Engineer: The target is integration host factor subunit alpha from Thermodesulfobacteriota.

Target sequence: MTKTDLVEKIQASIGLSRKDAAVMLESVFSIMKESLEAGETIKISGFGSFVVSRKAARRGRNPQTGEAITIEARKVLTFKPGSVLRDAINGEAV

Starting minibinder: GKLSEKETEEYARMAKERALFVVKHEDDGDKYRKARRSAALDALQYAYFAIYGKEENHDKEILYDQANFLLNFAKSVGEAAGIDTSELHF

Computed backbone of the complex, before any changes:
């Protein structure tokens, strides 16, 4: 689904102009980006959480020179499903 | 069960109200930063409910479509933030 597709769904569902829907999405995108840059978890109720984790620095090698290099610590985005989605994934219905 | 037509319209109205607050204060700097953040997340959540319903027992296909939508949106955000999104999945 593209950004344009999402704008159309918002226009159809909540009755915003195309301009206002686009501004809303850009604002949500920017605010989420700032939150993730700060390492903050974003929880979407009824769905799950987007979590920023840090992966430690580790050593690697330049394959052309053989010299040791450091792969810097980095932030990784992961998703933790809420109970409804988790139950659907696990096939809880018997 | 699914939201009634009236409940769906109420979530759409709430989403619109929060979205307009975010737009109205776009240029106000730090003065409204917390309020704009809260309103933006509320707008996304209420729009989600208006589009997909609030029901916990959706069909699996609907749940997977919603999950893919939100994961793709979050992936775009994470990439723009320079964060590794290679492990982002459900």
């Amino acid at each position: 689904m593209t950004k344009t597709d999402l704008v159309e769904k918002i226009q159809a569902s909540i009755g915003l102009s195309r301009k206002d829907a686009a501004v809303m999405l850009e604002s949500v995108f920017s605010i989420m980006k700032e939150s993730l840059e700060a390492g903050e978890t974003i929880k979407i109720s009824g769905f799950g959480s987007f979590v920023v984790s840090r992966k430690a620095a580790r050593r690697g090698r330049n394959p052309q020179t053989g010299e040791a290099i450091t792969i810097e610590a980095r932030k990784v985005l992961t998703f933790k499903p809420g109970s409804v989605l988790r139950d659907a994934i696990n096939g809880e219905a018997v | 069960g699914k939201l009634s037509e009236k409940e769906t319209e109420e979530y759409a109205r709430m989403a619109k109200e929060r979205a307009l607050f975010v737009v109205k204060h776009e240029d106000d700097g730090d003065k409204y930063r917390k309020a704009r953040r809260s309103a933006a997340l509320d707008a996304l959540q209420y729009a989600y409910f208006a589009i997909y319903g609030k029901e916990e027992n959706h069909d699996k296909e609907i749940l997977y479509d919603q999950a893919n939508f939100l994961l793709n949106f979050a992936k775009s955000v994470g990439e723009a933030a320079g964060i590794d999104t290679s492990e982002l999945h459900f």

Analyst: All structures and outcomes here are computed predictions, untested by experiment.

Engineer: Binder Ile51, in helix 2, rests against target Lys9 and Ser13. How does the p.Ile51Gln mutant bind compared with the starting design, our baseline?

Analyst: It is predicted to bind about as well, so the baseline stays. Gln51 only grazes those residues, which suggests that close packing here contributes little.

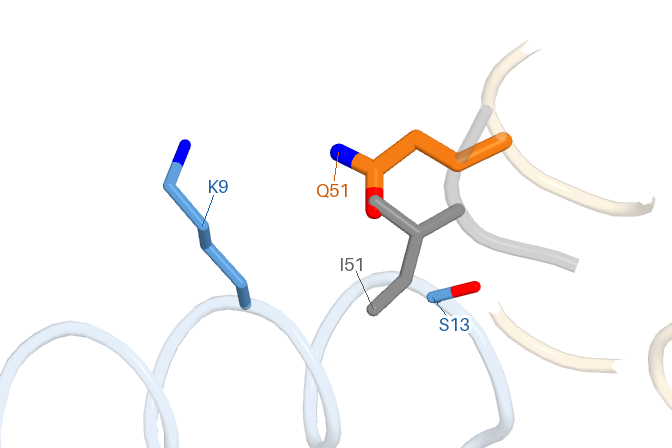
The p.Ile51Gln swap, with the old side chain gray, the new one orange, and target Lys9 and Ser13 blue. In every panel, a dashed line is a polar contact in that particular model; the text counts only contacts that most of the models share.

Engineer: Binder Ala12, in helix 1, touches target Ile14. Is p.Ala12Leu favourable or unfavourable for binding?

Analyst: Neither; it looks neutral in the predictions and is not kept. Leu12 still meets Ile14, while binder Ile51 loses target Lys9. The extra hydrophobic bulk seems to fit without finding a new partner.

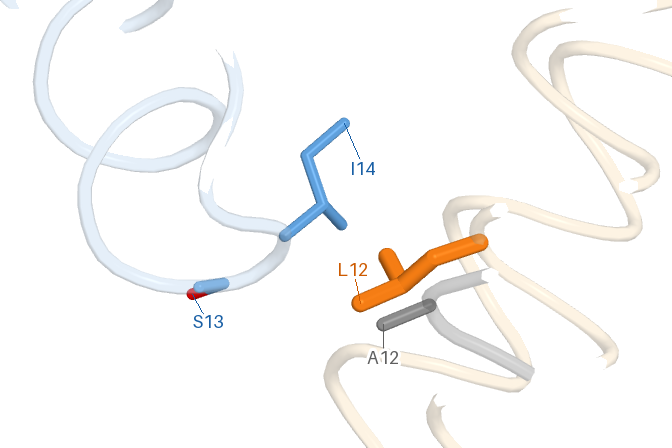
The p.Ala12Leu swap beside target Ser13 and Ile14.

Engineer: Binder Leu63, in helix 3, lies against target Val84. Does p.Leu63Phe improve complementarity?

Analyst: No, predicted binding is essentially unchanged, and leucine stays. The ring trades Val84 for target Leu85 and Ala88, and binder Lys16 gains a hydrogen bond to the backbone of target Gly15. One nonpolar patch probably substitutes for another.

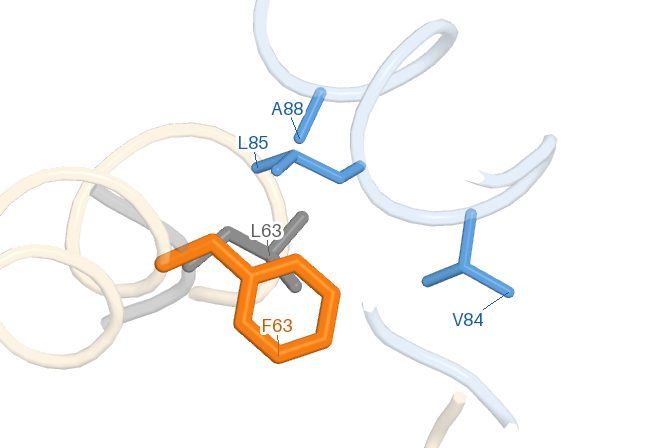
The p.Leu63Phe swap with target Val84, Leu85 and Ala88.

Engineer: Phe90 ends the binder's tail loop, against target Phe79 and Ile89. How does p.Phe90Tyr compare with the baseline?

Analyst: Modelled binding is much the same, so the swap is dropped. Tyr90 keeps the same partners. The shared aromatic ring likely does the work, with no new hydrogen bond from the hydroxyl.

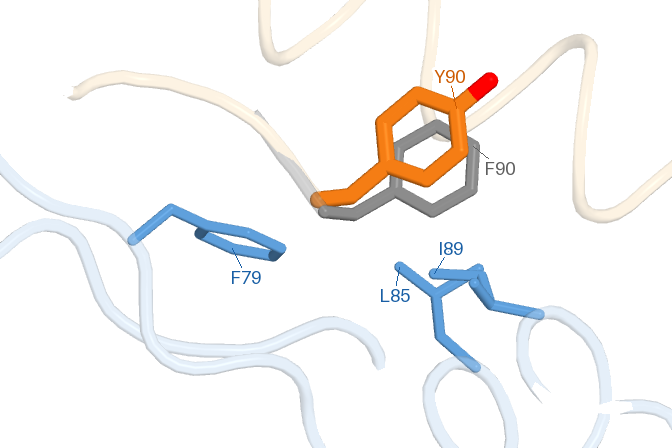
The p.Phe90Tyr swap with target Phe79, Leu85 and Ile89.

Engineer: In the same tail, Glu87 touches target Val76. Is p.Glu87Asp favourable or unfavourable?

Analyst: It is computed to be neutral, and glutamate remains. The shorter acid leaves Val76 and forms a salt bridge with target Lys55, while some packing changes elsewhere. The charge pair may only repay the lost contact and the cost of shedding water.

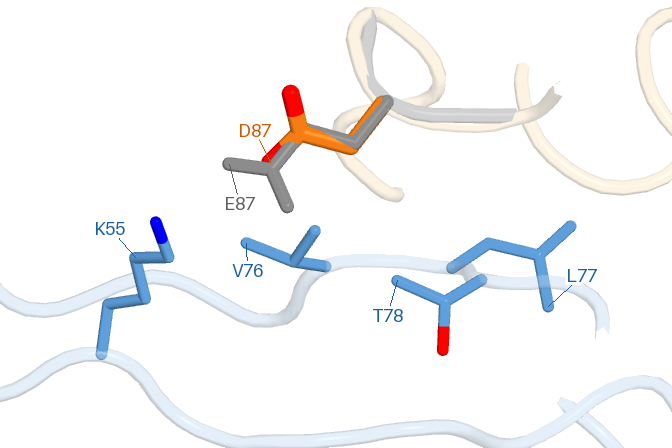
The p.Glu87Asp swap with target Lys55, Val76, Leu77 and Thr78.

Engineer: Its binder neighbour Leu88 sits on target strand residues Phe50, Leu77, Thr78 and Phe79. Does p.Leu88Met improve the fit?

Analyst: No, expected binding is about level, so the baseline stands. Met88 loses Phe79 but holds the rest. A flexible hydrophobic chain apparently covers this surface adequately.

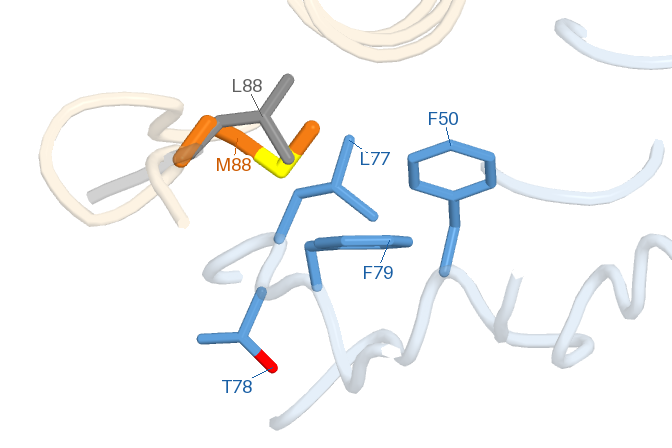
The p.Leu88Met swap with target Phe50, Leu77, Thr78 and Phe79.

Engineer: Back at binder Ala12, which contacts target Ile14, how does the p.Ala12Arg mutant bind?

Analyst: About as the baseline does in the predictions, so alanine stays. Arg12 lies along target Ser13 and Ile14 and donates a hydrogen bond to the Ser13 backbone. Restraining such a long side chain may cancel that gain.

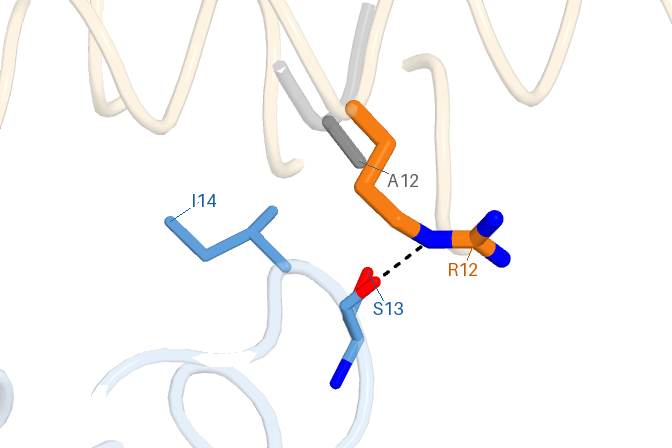
The p.Ala12Arg swap beside target Ser13 and Ile14.

Engineer: Binder Tyr64, in helix 3, leans on target Leu85 and hydrogen-bonds to the backbone of target Ala88. Is p.Tyr64Lys favourable or unfavourable?

Analyst: Favourable for predicted binding, and this mutant becomes the baseline. Lys64 has no stable partner on the target. Elsewhere, binder Lys16 and Arg36 gain hydrogen bonds to the target's Gly15 backbone and Ser27 respectively, and binder Leu44 reaches target Phe47. Binder Leu70 and Leu71 lose some packing. Removing the bulky ring may let the helices settle differently, though the local contacts do not explain the gain.

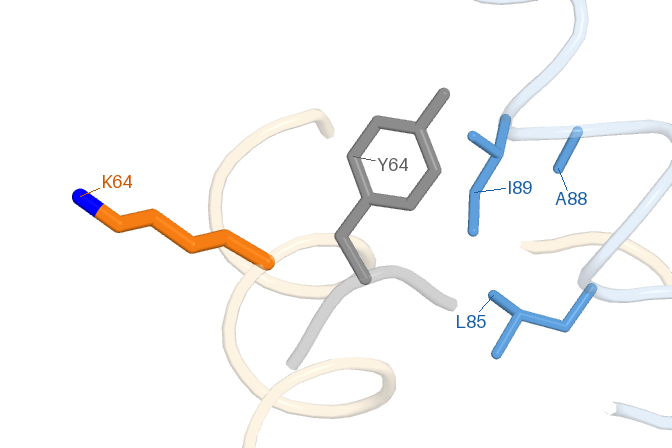
The p.Tyr64Lys swap with target Leu85, Ala88 and Ile89.

Engineer: Further along helix 3, binder Val77 now touches target Phe29 and Met32. Does p.Val77Tyr improve complementarity?

Analyst: Yes, predicted binding improves, and the swap joins Lys64 in the baseline. Tyr77 keeps those partners and extends to target Lys33. The binder also shifts: its Ala19, Leu44 and Gln45 gain contacts, while its Lys16, Ala40 and Leu41 lose some. The broad ring plausibly covers this target helix better than valine, although the shift may contribute too.

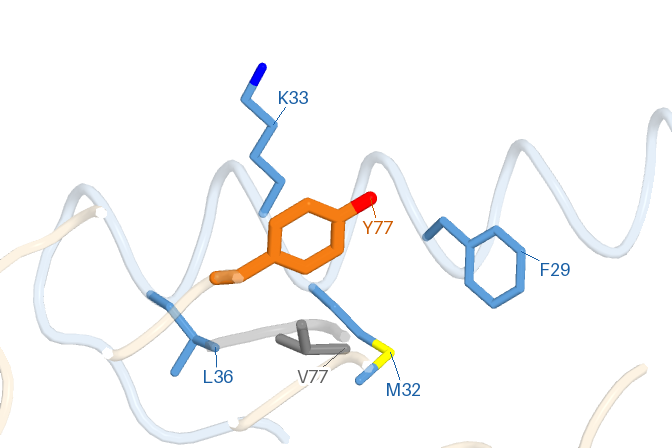
The p.Val77Tyr swap with target Phe29, Met32, Lys33 and Leu36, the old binder overlaid on the new pose.

Engineer: Binder Tyr48, in helix 2, meets target Phe47. How does p.Tyr48Phe bind relative to this baseline?

Analyst: It is predicted to bind more weakly, so tyrosine stays. Phe48 leaves Phe47 for target Met1 and Leu6. Despite gains elsewhere, binder Phe49 loses target Gly46 and Val84, and binder Arg33 loses its salt bridge to target Glu34. The hydroxyl may help orient the ring, and with it the neighbouring packing.

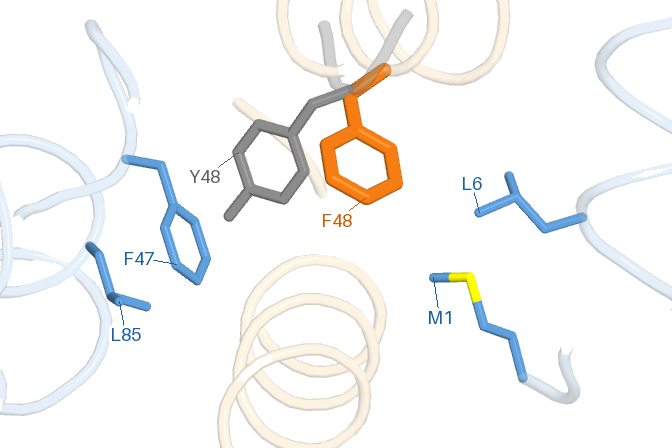
The p.Tyr48Phe swap with target Met1, Leu6, Phe47 and Leu85.

Engineer: Binder Ala15, in helix 1, sits against target Ile14. Is p.Ala15Glu favourable or unfavourable?

Analyst: Strongly unfavourable in the predictions, and it is discarded. Glu15 hardly reaches Ile14. Binder Ala12 loses that residue and binder Ala19 loses target Met24, although other helix 1 residues pick them up. A larger, charged group probably cannot sit against this hydrophobic spot without displacing the helix.

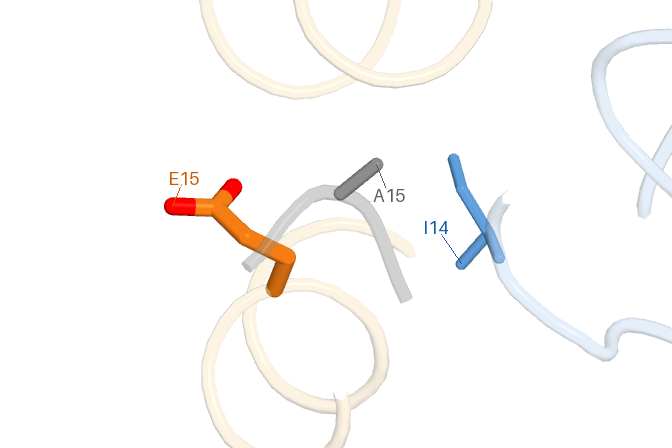
The p.Ala15Glu swap beside target Ile14.

Engineer: Binder Phe69, in helix 3, contacts target Met1, Thr2, Lys3, Leu6 and Phe29. Does p.Phe69Arg improve the fit?

Analyst: No, modelled binding worsens, and phenylalanine is retained. Of those partners, Arg69 keeps only Leu6. It likely lacks the ring's shape and nonpolar surface, and its positive charge may be unwelcome near Lys3.

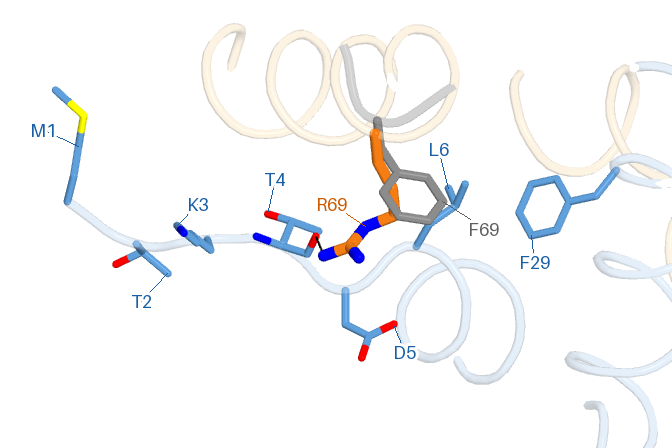
The p.Phe69Arg swap with target Met1, Thr2, Lys3, Thr4, Asp5, Leu6 and Phe29.

Engineer: A helical turn earlier, binder Gln66 touches target Met1 and Leu6. How does the p.Gln66His mutant compare?

Analyst: Its predicted binding is weaker, so the baseline holds. His66 has the same partners, leaving no clear local explanation. Binder Lys16 loses its hydrogen bond to target Gly15, and binder Ile62 loses target Lys9, so the rigid ring may disturb the fit indirectly.

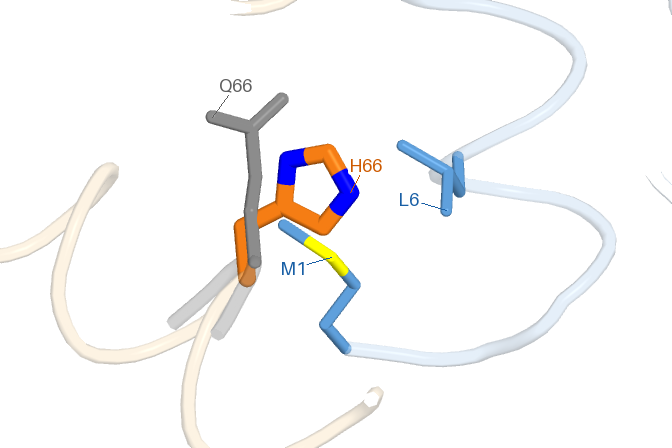
The p.Gln66His swap with target Met1 and Leu6.

Engineer: Binder Phe73, also in helix 3, now rests only on target Phe29. Is p.Phe73Lys favourable or unfavourable?

Analyst: It is predicted to be favourable, and Lys73 enters the baseline. Lysine still lies against Phe29, presumably through its hydrocarbon stem. Binder Glu55 gains a salt bridge with target Lys9, while binder Phe69 loses target Met1. Phe73 has broader contacts in the starting design, so the ring may be dispensable by this stage, and the benefit may be indirect.

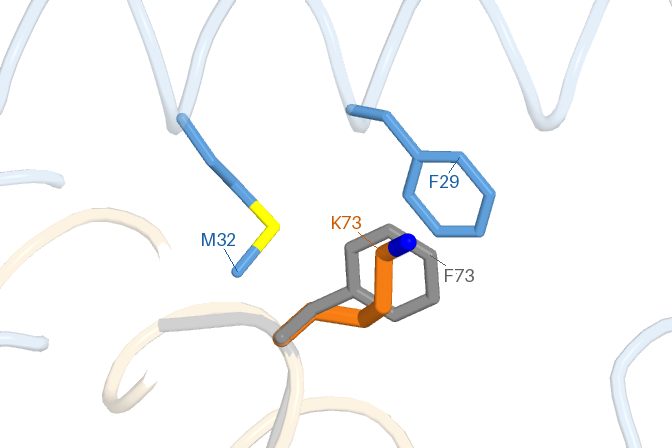
The p.Phe73Lys swap with target Phe29 and Met32.

Engineer: Binder Val22, in helix 1, just brushes target Val23 and Ser27. Does p.Val22Phe improve complementarity?

Analyst: No, computed binding worsens sharply, and valine stays. Phe22 does press on Ser27, but binder Val23 loses target Asp20, and binder Gln45 loses its hydrogen bond to the backbone of target Ser45. A large ring against a small polar residue may act as a wedge.

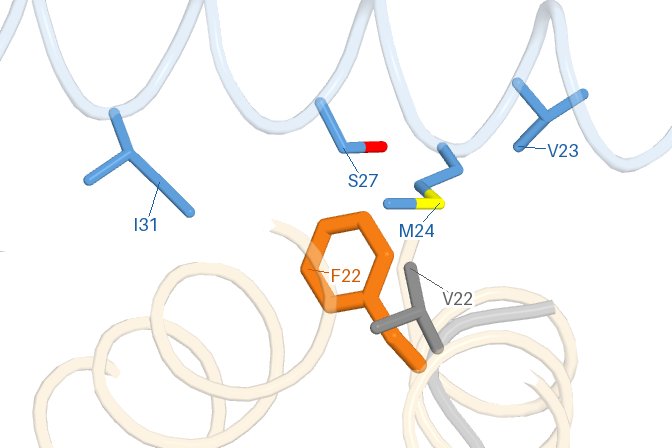
The p.Val22Phe swap with target Val23, Met24, Ser27 and Ile31.

Engineer: Binder Ala12 still touches target Ile14. How does p.Ala12Asn bind compared with the baseline?

Analyst: Far more weakly, according to the predictions, so it is not kept. Asn12 retains Ile14 and hydrogen-bonds to the backbone of target Ser13, much as arginine does. Binder Lys16 loses its bond to target Gly15, and binder Leu41 trades target Ile31 for Ile42. Size alone is an unlikely cause, given the neutral leucine and arginine mutants. Asparagine may hold its polar group too near Ile14, where those residues offer hydrocarbon, but their baseline is different, so the comparison is uncertain.

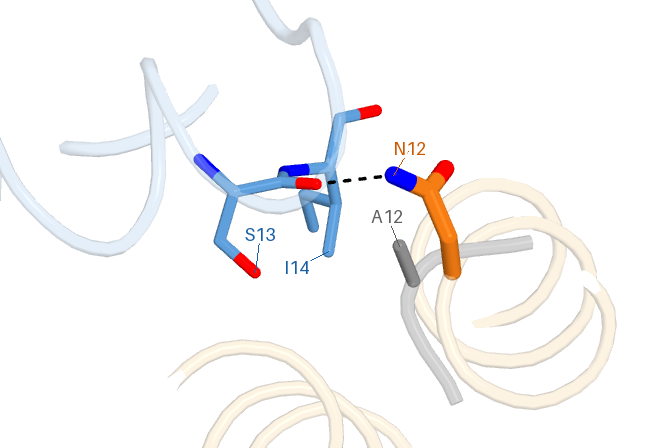
The p.Ala12Asn swap beside target Ser13 and Ile14.

Engineer: Which design is best overall?

Analyst: The one carrying p.Tyr64Lys + p.Phe73Lys + p.Val77Tyr. Its predicted binding is far better than the starting design's, and its interface is modelled with confidence. In this complex, binder Lys64 does hydrogen-bond to the backbone of target Ala88.

Final sequence: GKLSEKETEEYARMAKERALFVVKHEDDGDKYRKARRSAALDALQYAYFAIYGKEENHDKEILKDQANFLLNKAKSYGEAAGIDTSELHF

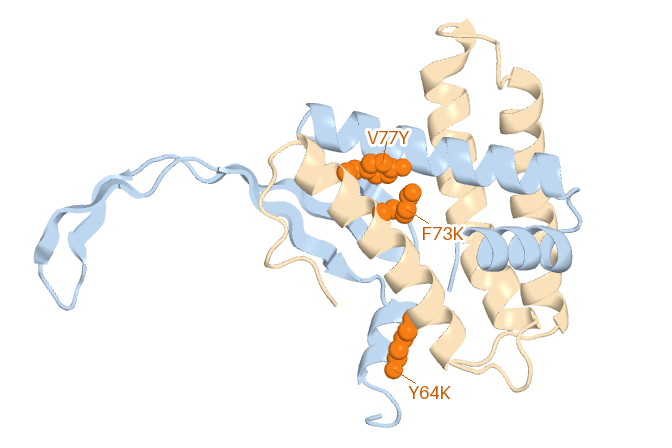
The whole final complex, with the target pale blue, the binder pale orange, and side chains that differ from the start as orange spheres.

Engineer: What does this target want from a binder?

Analyst: The predictions favour broad nonpolar coverage supported by polar links. On binder helix 1, that means alanine at 12 and 15 against target Ile14, and a modest side chain at 22. Helix 2 sets Leu41 and Leu44 against target Ile44, and Tyr48 against target Phe47, while its Arg33 and Arg37 pair with target Glu34.

On helix 3, they favour glutamine at 66, phenylalanine at 69 against the target's N-terminal residues, and tyrosine at 77 across target Phe29, Met32 and Lys33. Lysine is preferred to the original rings at 64 and 73, possibly through effects on the overall fit. The binder's tail adds backbone hydrogen bonds from Asp84 to target Lys75 and Leu77, with hydrophobic packing from binder Ile83, Leu88 and Phe90. Conservative swaps at 87, 88 and 90 look neutral.

The predictions argue most strongly against glutamate at binder position 15, asparagine at 12 and phenylalanine at 22. They also disfavour arginine at 69, histidine at 66 and removing the hydroxyl at 48. An added contact alone does not ensure better predicted binding, so judge each side chain together with what its neighbours gain or lose.